# Side-chain recognition between a minibinder and toxin FitB

A helical phenylalanine, followed directly by an arginine, marks this site on toxin FitB from Acetobacteraceae. The surface also takes in an alanine-rich helix and an acidic loop.

Target sequence: MLRPLYLIDTNVFREMGDAGNPYVKAWLDTIDDDQYRISPIVYQEMREGRERERVRLEKKGQDTARVIAQLAALDNFEREYADRQIPITMKISGEVARMLGAKGKNERDVVLAATARIHGMIIVTRNVADFAGRDVDVLNPFQQNPQVRRV

The starting design, a 91-residue minibinder, met this surface mainly with its first and third helices.

Starting sequence: SRDNSPAGWAARLAEILRLLAEYSRAIRKLFKQRRPVMRKIFALRRETGSEEAERRTPEGQRLEARADELSLRFRYYSVLALVAFLNLLFA

The predicted pose of the binder on its target:
């Protein structure tokens, strides 16, 4: 309403650091810290990749120092950003079930869409097409002058 | 050049955690500073009858500028904290 809230997709988080996409970083400079929100499904995605890599390296007897540091950073992120989390409530889960229909595919994107609908948020993602027909507001920050679109 | 040994990664993690603790303390201090400024703003809004009237007074303008400064410092530290975490996660 007065200030938009942004539900951040993993592909955007990936580009917010120093080596990230300059358009994404420019967009980040336009928002306040208390405007972004994090879905548990995005946290799961970020952590899952690191957990799988750790298991793979351990099985091969390879150096795990990097992935162990990254998992420790994720533990810290979970503690420090708990208040930015939007939990997947029964209301959101019900909306997910309704949106999936007979298809039952793309559940991650549907969780984000249901969350955004219930909370009136803008989904920030590189992949606007993945949300086509979900009746949600989306913004692609990988471009100059990004615009919110209802898709 | 980057030190990719176990000691190098442990040092990067320790530095990130130290920075996050520093930023968290700064954020908490800024919240504590902002609270009394906001109380004075709301008191002045009651006294003058509206936000618009409050913002037209010299005291209201001073308080609003202070609140805005604190909000900018809060944003600065919050972005630094997020970027520090993401730099490590996607390194």
């Amino acid at each position: 309403m007065l200030r938009p809230l942004y539900l951040i997709d993993t592909n955007v988080f990936r580009e917010m650091g120093d080596a990230g996409n300059p358009y994404v970083k420019a967009w980040l400079d336009t928002i306040d810290d208390d405007q972004y929100r994090i879905s548990p499904i995005v946290y799961q995605e970020m952590r899952e990749g690191r957990e799988r890599e750790r298991v793979r390296l351990e099985k091969k007897g390879q150096d795990t120092a990097r992935v162990i540091a990254q998992l420790a950073a994720l533990d810290n992120f979970e503690r420090e950003y708990a208040d930015r989390q939007i939990p997947i409530t029964m209301k959101i889960s019900g909306e997910v079930a309704r949106m999936l229909g007979a298809k039952g595919k793309n559940e991650r994107d549907v969780v984000l869409a249901a969350t955004a609908r219930i909370h009136g948020m803008i989904i920030v993602t590189r992949n606007v097409a993945d949300f086509a027909g979900r009746d949600v507001d989306v913004l692609n920050p990988f471009q100059q002058n990004p615009q919110v679109r209802r898709v | 050049s980057r030190d990719n040994s176990p000691a190098g990664w442990a040092a990067r993690l320790a530095e990130i955690l130290r920075l996050l603790a520093e930023y968290s303390r700064a954020i908490r201090k800024l919240f504590k500073q902002r609270r009394p400024v906001m109380r004075k703003i709301f008191a002045l809004r009651r006294e003058t009858g509206s936000e618009e009237a409050e913002r037209r007074t010299p005291e209201g303008q001073r308080l609003e500028a202070r609140a805005d400064e604190l909000s900018l410092r809060f944003r600065y530290y919050s972005v630094l904290a997020l970027v520090a975490f993401l730099n490590l996660l996607f390194a």

All structures and binding outcomes described here were computed by a predictive model, not measured. Each round mutated the current lead, the best binder design up to that point.

## Round 1: I16F/S71R

Neither I16, in binder helix 1, nor S71, in helix 3, had a steady contact with the target. The double mutant far outperformed the starting design in silico and became the current lead.

F16 lay against target A73 and N76, while R71 formed a salt bridge with target D32. Added packing and charge pairing may both have helped, but their shares could not be separated.

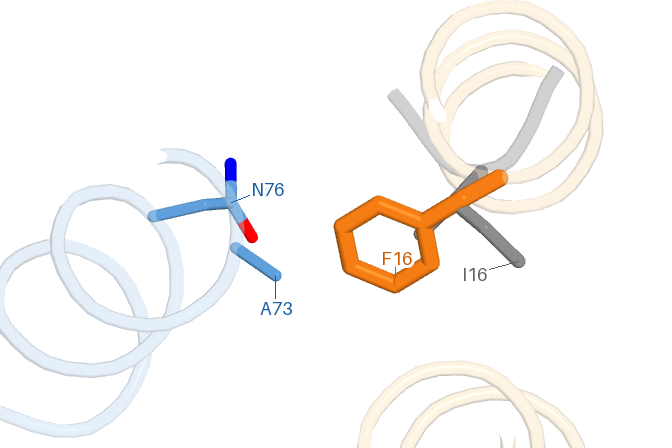
I16F beside target A73 and N76, with the old side chain gray, the new one orange and target residues blue. Here and below, any dashes link polar atoms that lie close in one sampled model; only those that persist from model to model count as bonds in the text.

## Round 2: F31K

F31, in binder helix 1, made no lasting target contact. Lysine left predicted binding about the same and was not kept. It too stayed clear of the target, which probably explains the indifference.

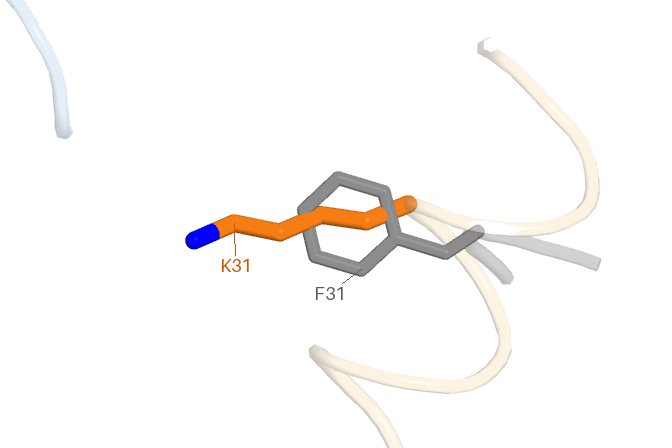
F31K, with no target residue near enough to be drawn.

## Round 3: F90T

At the end of helix 3, F90 rested on target F13 and R14. The threonine variant was expected to be a far weaker binder and was discarded.

T90 only grazed target R14, R66 and Q70, and binder L89 lost target M46. A small polar side chain apparently could not replace the ring's broad packing surface.

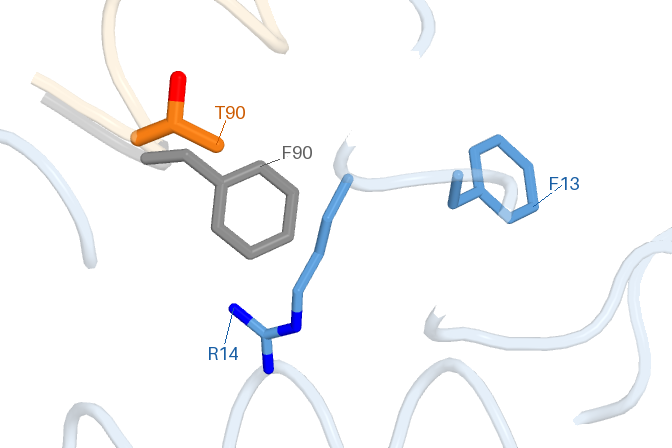
F90T with target F13 and R14.

## Round 4: R75S/V79Y

In helix 3, R75 ran along target T30, I31 and D32, forming a salt bridge with D32 and a hydrogen bond to the D29 backbone. Binder V79 touched target L28. The pair of mutations underperformed the current lead in silico and was dropped.

Both new residues met target D33 instead, S75 by a hydrogen bond and Y79 by packing. Losing the arginine's hold on the acidic loop was a plausible cause, though the tyrosine may have contributed.

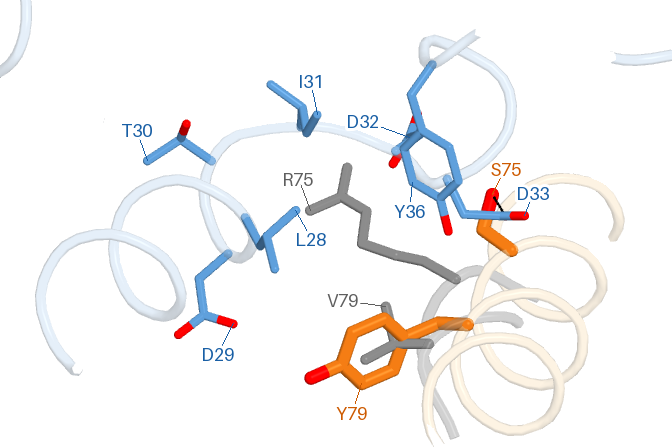
R75S/V79Y with target L28 through D33 and Y36.

## Round 5: R75W

This time R75, with its links to target D29 through D32, was replaced alone. The result was expected to be a weaker binder, so arginine stayed.

W75 leaned on target D33, without the salt bridge or backbone hydrogen bond. Together with the serine variant, this suggested that the loop suits a long, positively charged side chain.

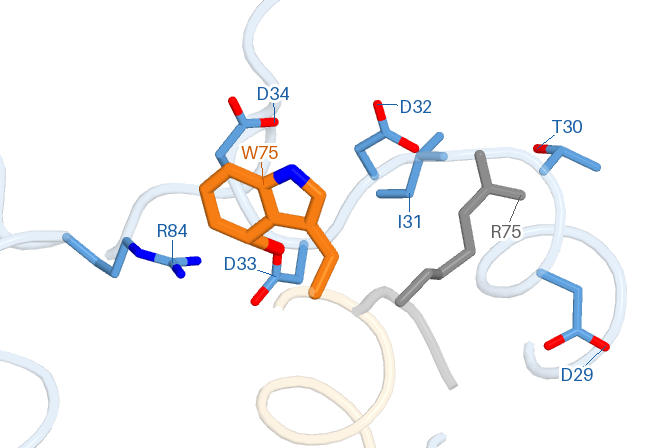
R75W with target D29 through D34 and R84.

## Round 6: L86A

L86, in helix 3, sat against target F13 and M16. Alanine outperformed it in silico and was carried forward.

A86 retained only target M16, but its neighbors gained contacts: binder L82 with target M16, binder F85 with target M46, and binder N87 with target G17. Removing bulk may have let the helix settle more snugly.

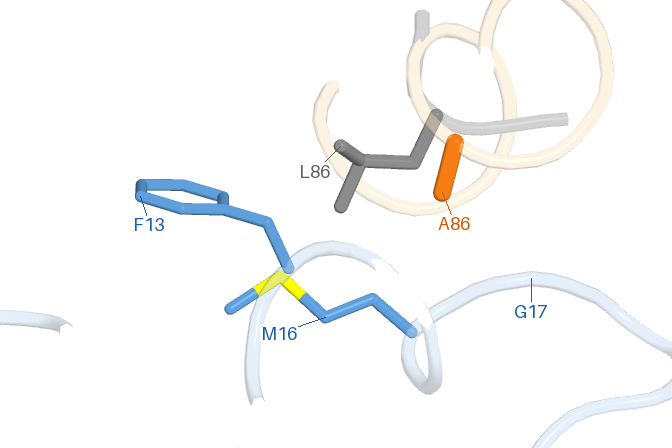
L86A with target F13, M16 and G17.

## Round 7: L20S

In helix 1, L20 only brushed target N76. The serine variant was expected to be a stronger binder and became the current lead.

S20 hydrogen-bonded to target N76, while binder W9 and L17 picked up target A69 and N76, respectively. A small hydroxyl group probably matched the polar amide better than leucine had.

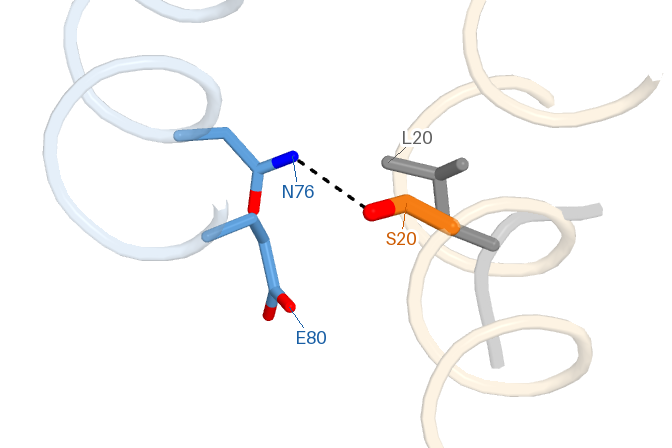
L20S with target N76 and E80.

## Round 8: F31K/F90Y

Binder F31 still had no steady partner, whereas F90 lay against target F13, R14 and R50. In silico, the double mutant underperformed the current lead by a wide margin and was set aside.

K31 stayed out of contact. Y90 kept the ring's partners and added a hydrogen bond to target R50, but binder P6 and W9 lost target A65. Since F31K had been neutral earlier, F90Y was the likely cause, perhaps because accommodating the hydroxyl shifted the binder.

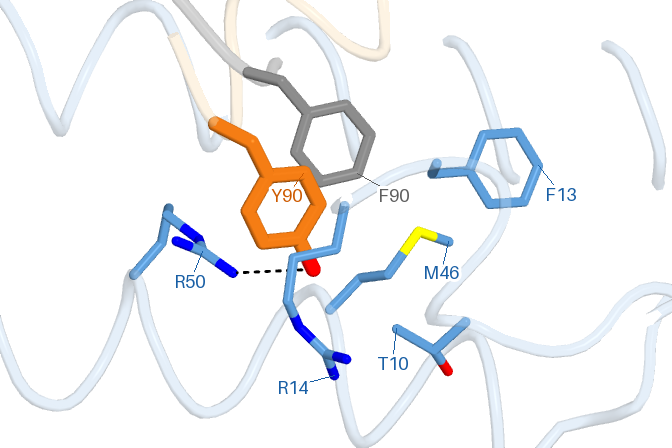
F90Y with target T10, F13, R14, M46 and R50.

## Round 9: F85Y

F85, in helix 3, nestled among target M46, A73, L74 and F77. With tyrosine there, the design was expected to be a far weaker binder, and phenylalanine was retained.

Y85 hydrogen-bonded to target N76 and lay against target F77 and Y81, while binder W9 lost target A65 and R66. The nonpolar pocket seemingly could not house a hydroxyl, so the ring moved and disturbed the wider interface.

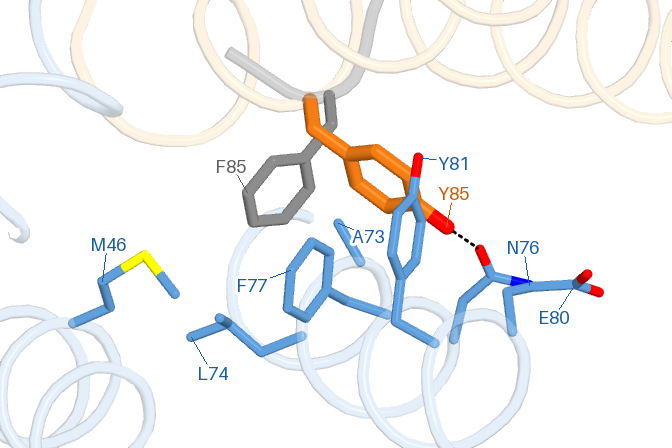
F85Y with target M46, A73, L74, N76, F77 and Y81.

## Round 10: V83E

V83, in helix 3, touched target G17. Glutamate performed about equally in silico and was not adopted.

E83 kept that contact and formed a salt bridge with target K25, but also pressed close to the negative charge of target D18. Attraction and repulsion may have cancelled.

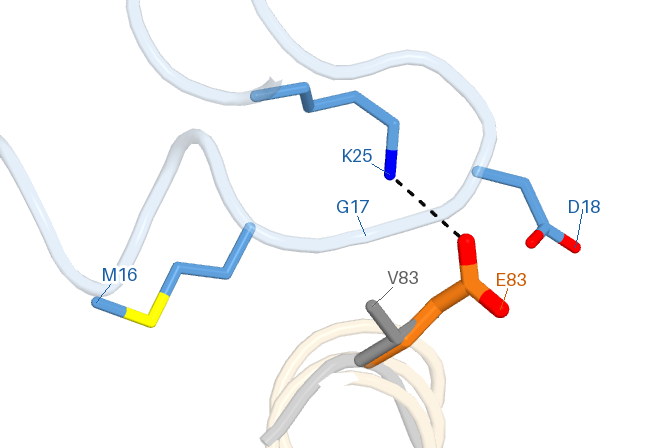
V83E with target M16, G17, D18 and K25.

## Round 11: F74M

The ring of F74, in helix 3, rested against target D33. The methionine variant outperformed the current lead in silico and replaced it.

M74 made only glancing contact with that aspartate, and no new interactions appeared. The contacts did not explain the gain.

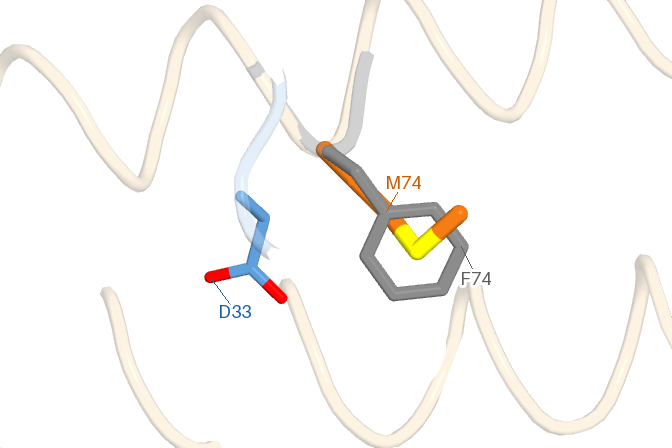
F74M with target D33.

## Round 12: N87T

N87, in helix 3, lay over target G17 and D18, hydrogen-bonding to the aspartate's backbone and side chain. Predicted binding hardly moved with threonine, and the current lead stood.

T87 still touched target D18 and bonded to its backbone, suggesting that the bond to the side chain was dispensable.

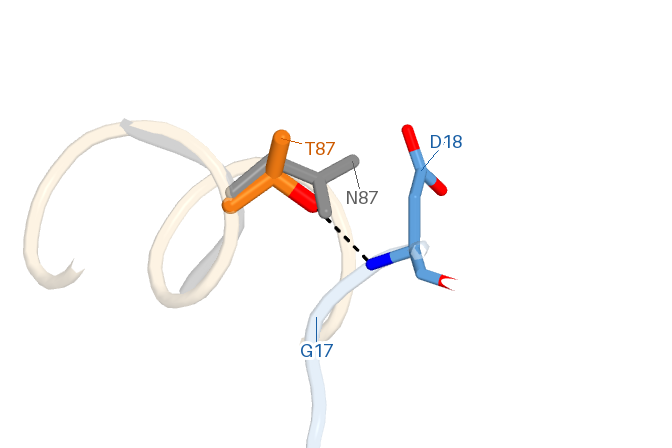
N87T with target G17 and D18.

## Round 13: F16Y/L88K

Binder F16 touched target A73 and N76. In helix 3, L88 also met target A73, and its backbone bonded to target Q70. The double mutant was expected to bind about as well as the current lead and was not kept.

Y16 added a hydrogen bond to target N76, while K88 kept target A73 but lacked the backbone bond. Lysine's hydrocarbon stem may have stood in for leucine.

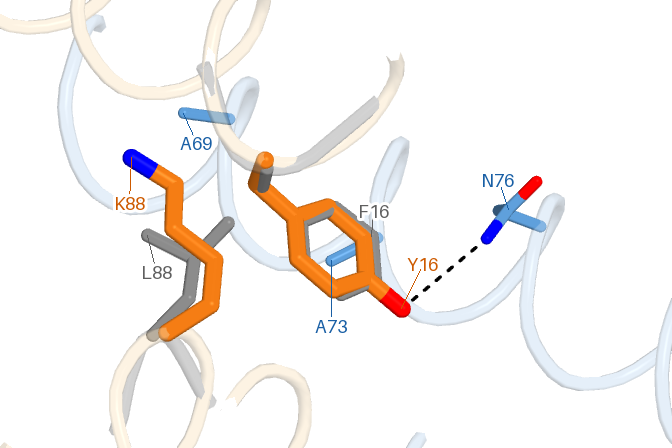
F16Y/L88K with target A69, A73 and N76.

## Round 14: L89V

Near the end of helix 3, L89 contacted target M46, R50, Q70 and L74. Valine roughly tied with it in silico, so leucine remained.

V89 still touched target R50 and L74 and preserved its backbone hydrogen bonds to target R50 and Q70. Binder F90 reached target M46, possibly compensating for the shorter side chain.

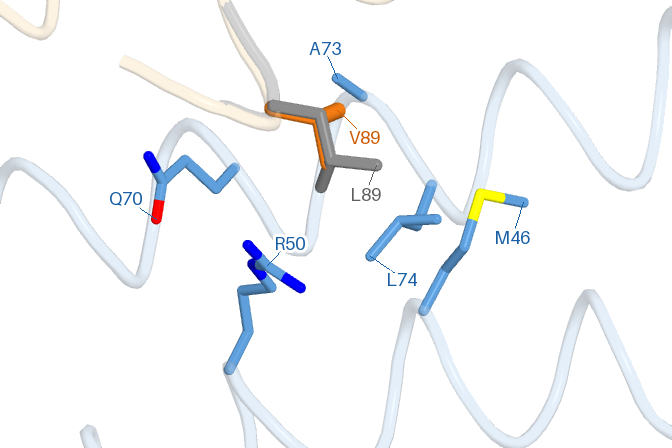
L89V with target M46, R50, Q70, A73 and L74.

## Round 15: F16Y

F16, lying on target A73 and N76, was now mutated alone. No real change in binding was predicted, and the current lead stayed.

Y16 kept the packing and again hydrogen-bonded to target N76. The ring common to both residues apparently mattered more than the hydroxyl.

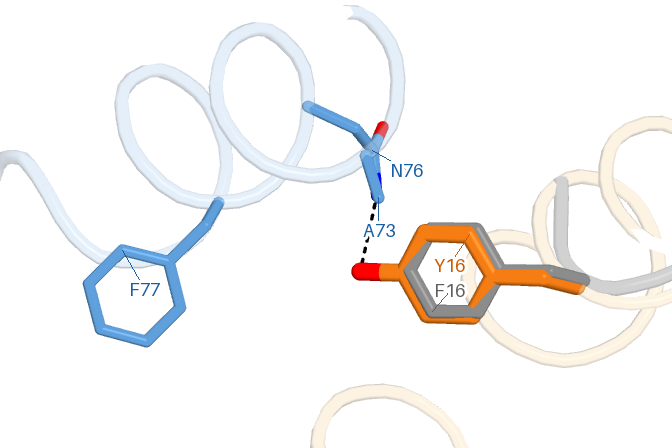
F16Y with target A73, N76 and F77.

## Round 16: L82F

L82, in helix 3, sat among target M16, Y36 and Y81. Phenylalanine came out about level in silico and was not carried forward.

F82 kept those partners and reached target F13 and L28 as well, so extra contact here seemed to offer little.

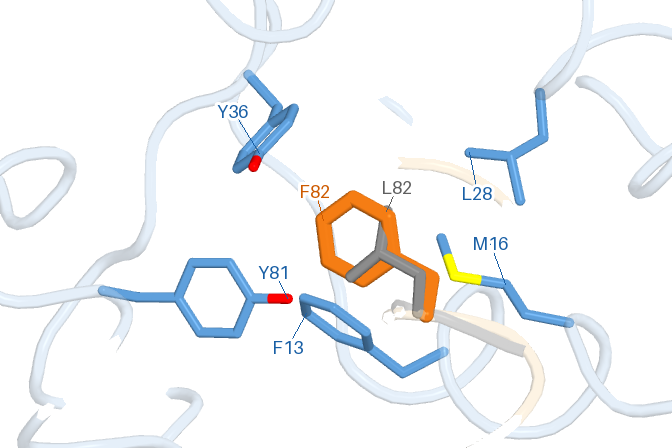
L82F with target F13, M16, L28, Y36 and Y81.

## Round 17: L82V

The same leucine, against target M16, Y36 and Y81, was shortened to valine. This variant was expected to be a comparable binder, leaving the current lead in place.

V82 kept target M16 and traded the tyrosines for target F13 and L28. The patch appeared broad enough to accept nonpolar side chains of several sizes.

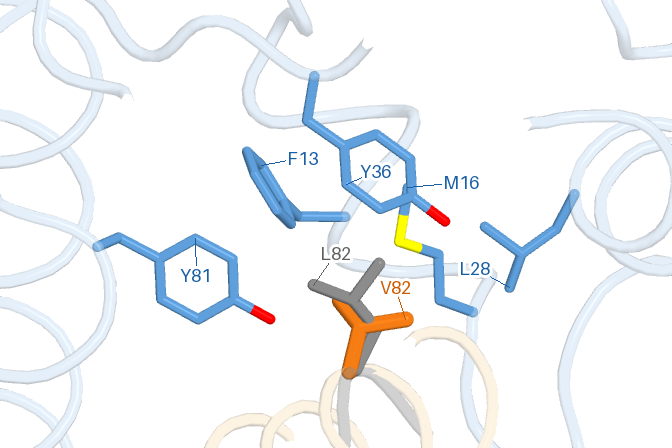
L82V with target F13, M16, L28, Y36 and Y81.

## The final design: I16F/L20S/S71R/F74M/L86A

The best design overall came from round 11 and was expected to be a far stronger binder than the start. Its interface was predicted with confidence.

Final sequence: SRDNSPAGWAARLAEFLRLSAEYSRAIRKLFKQRRPVMRKIFALRRETGSEEAERRTPEGQRLEARADELRLRMRYYSVLALVAFANLLFA

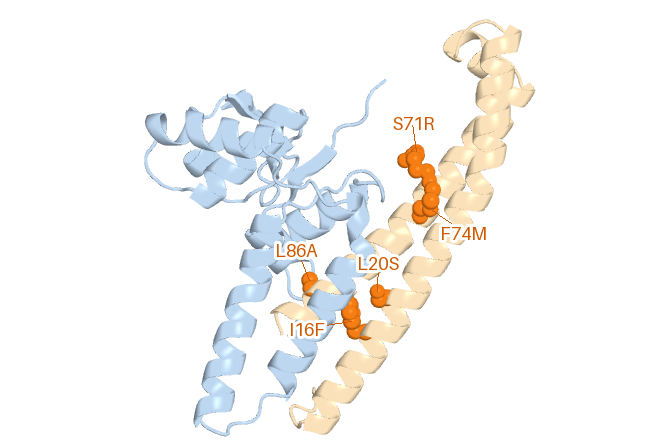
The final complex, with the target pale blue, the binder pale orange and side chains that differ from the start as orange spheres.

## What FitB wants from a binder

The predictions favor phenylalanine at binder positions 85 and 90, the first in the pocket of target M46, A73, L74 and F77, the second against target F13, R14 and R50. They also favor arginine at position 75, facing target D32. Arginine at 71 and an aromatic ring at 16 helped when introduced together.

Smaller residues are preferred elsewhere on the binder: alanine at 86 against target M16, serine at 20 bonding to target N76 and, for unclear reasons, methionine at 74. Positions 82 and 89 tolerated other nonpolar residues, and the changes at 31, 83, 87 and 88 made little difference.

The predictions argue against tyrosine at 85 or 90, threonine at 90, and giving up the charge at 75. They favor a new hydrogen bond where it replaces a marginal contact, but not where it comes at the expense of established packing.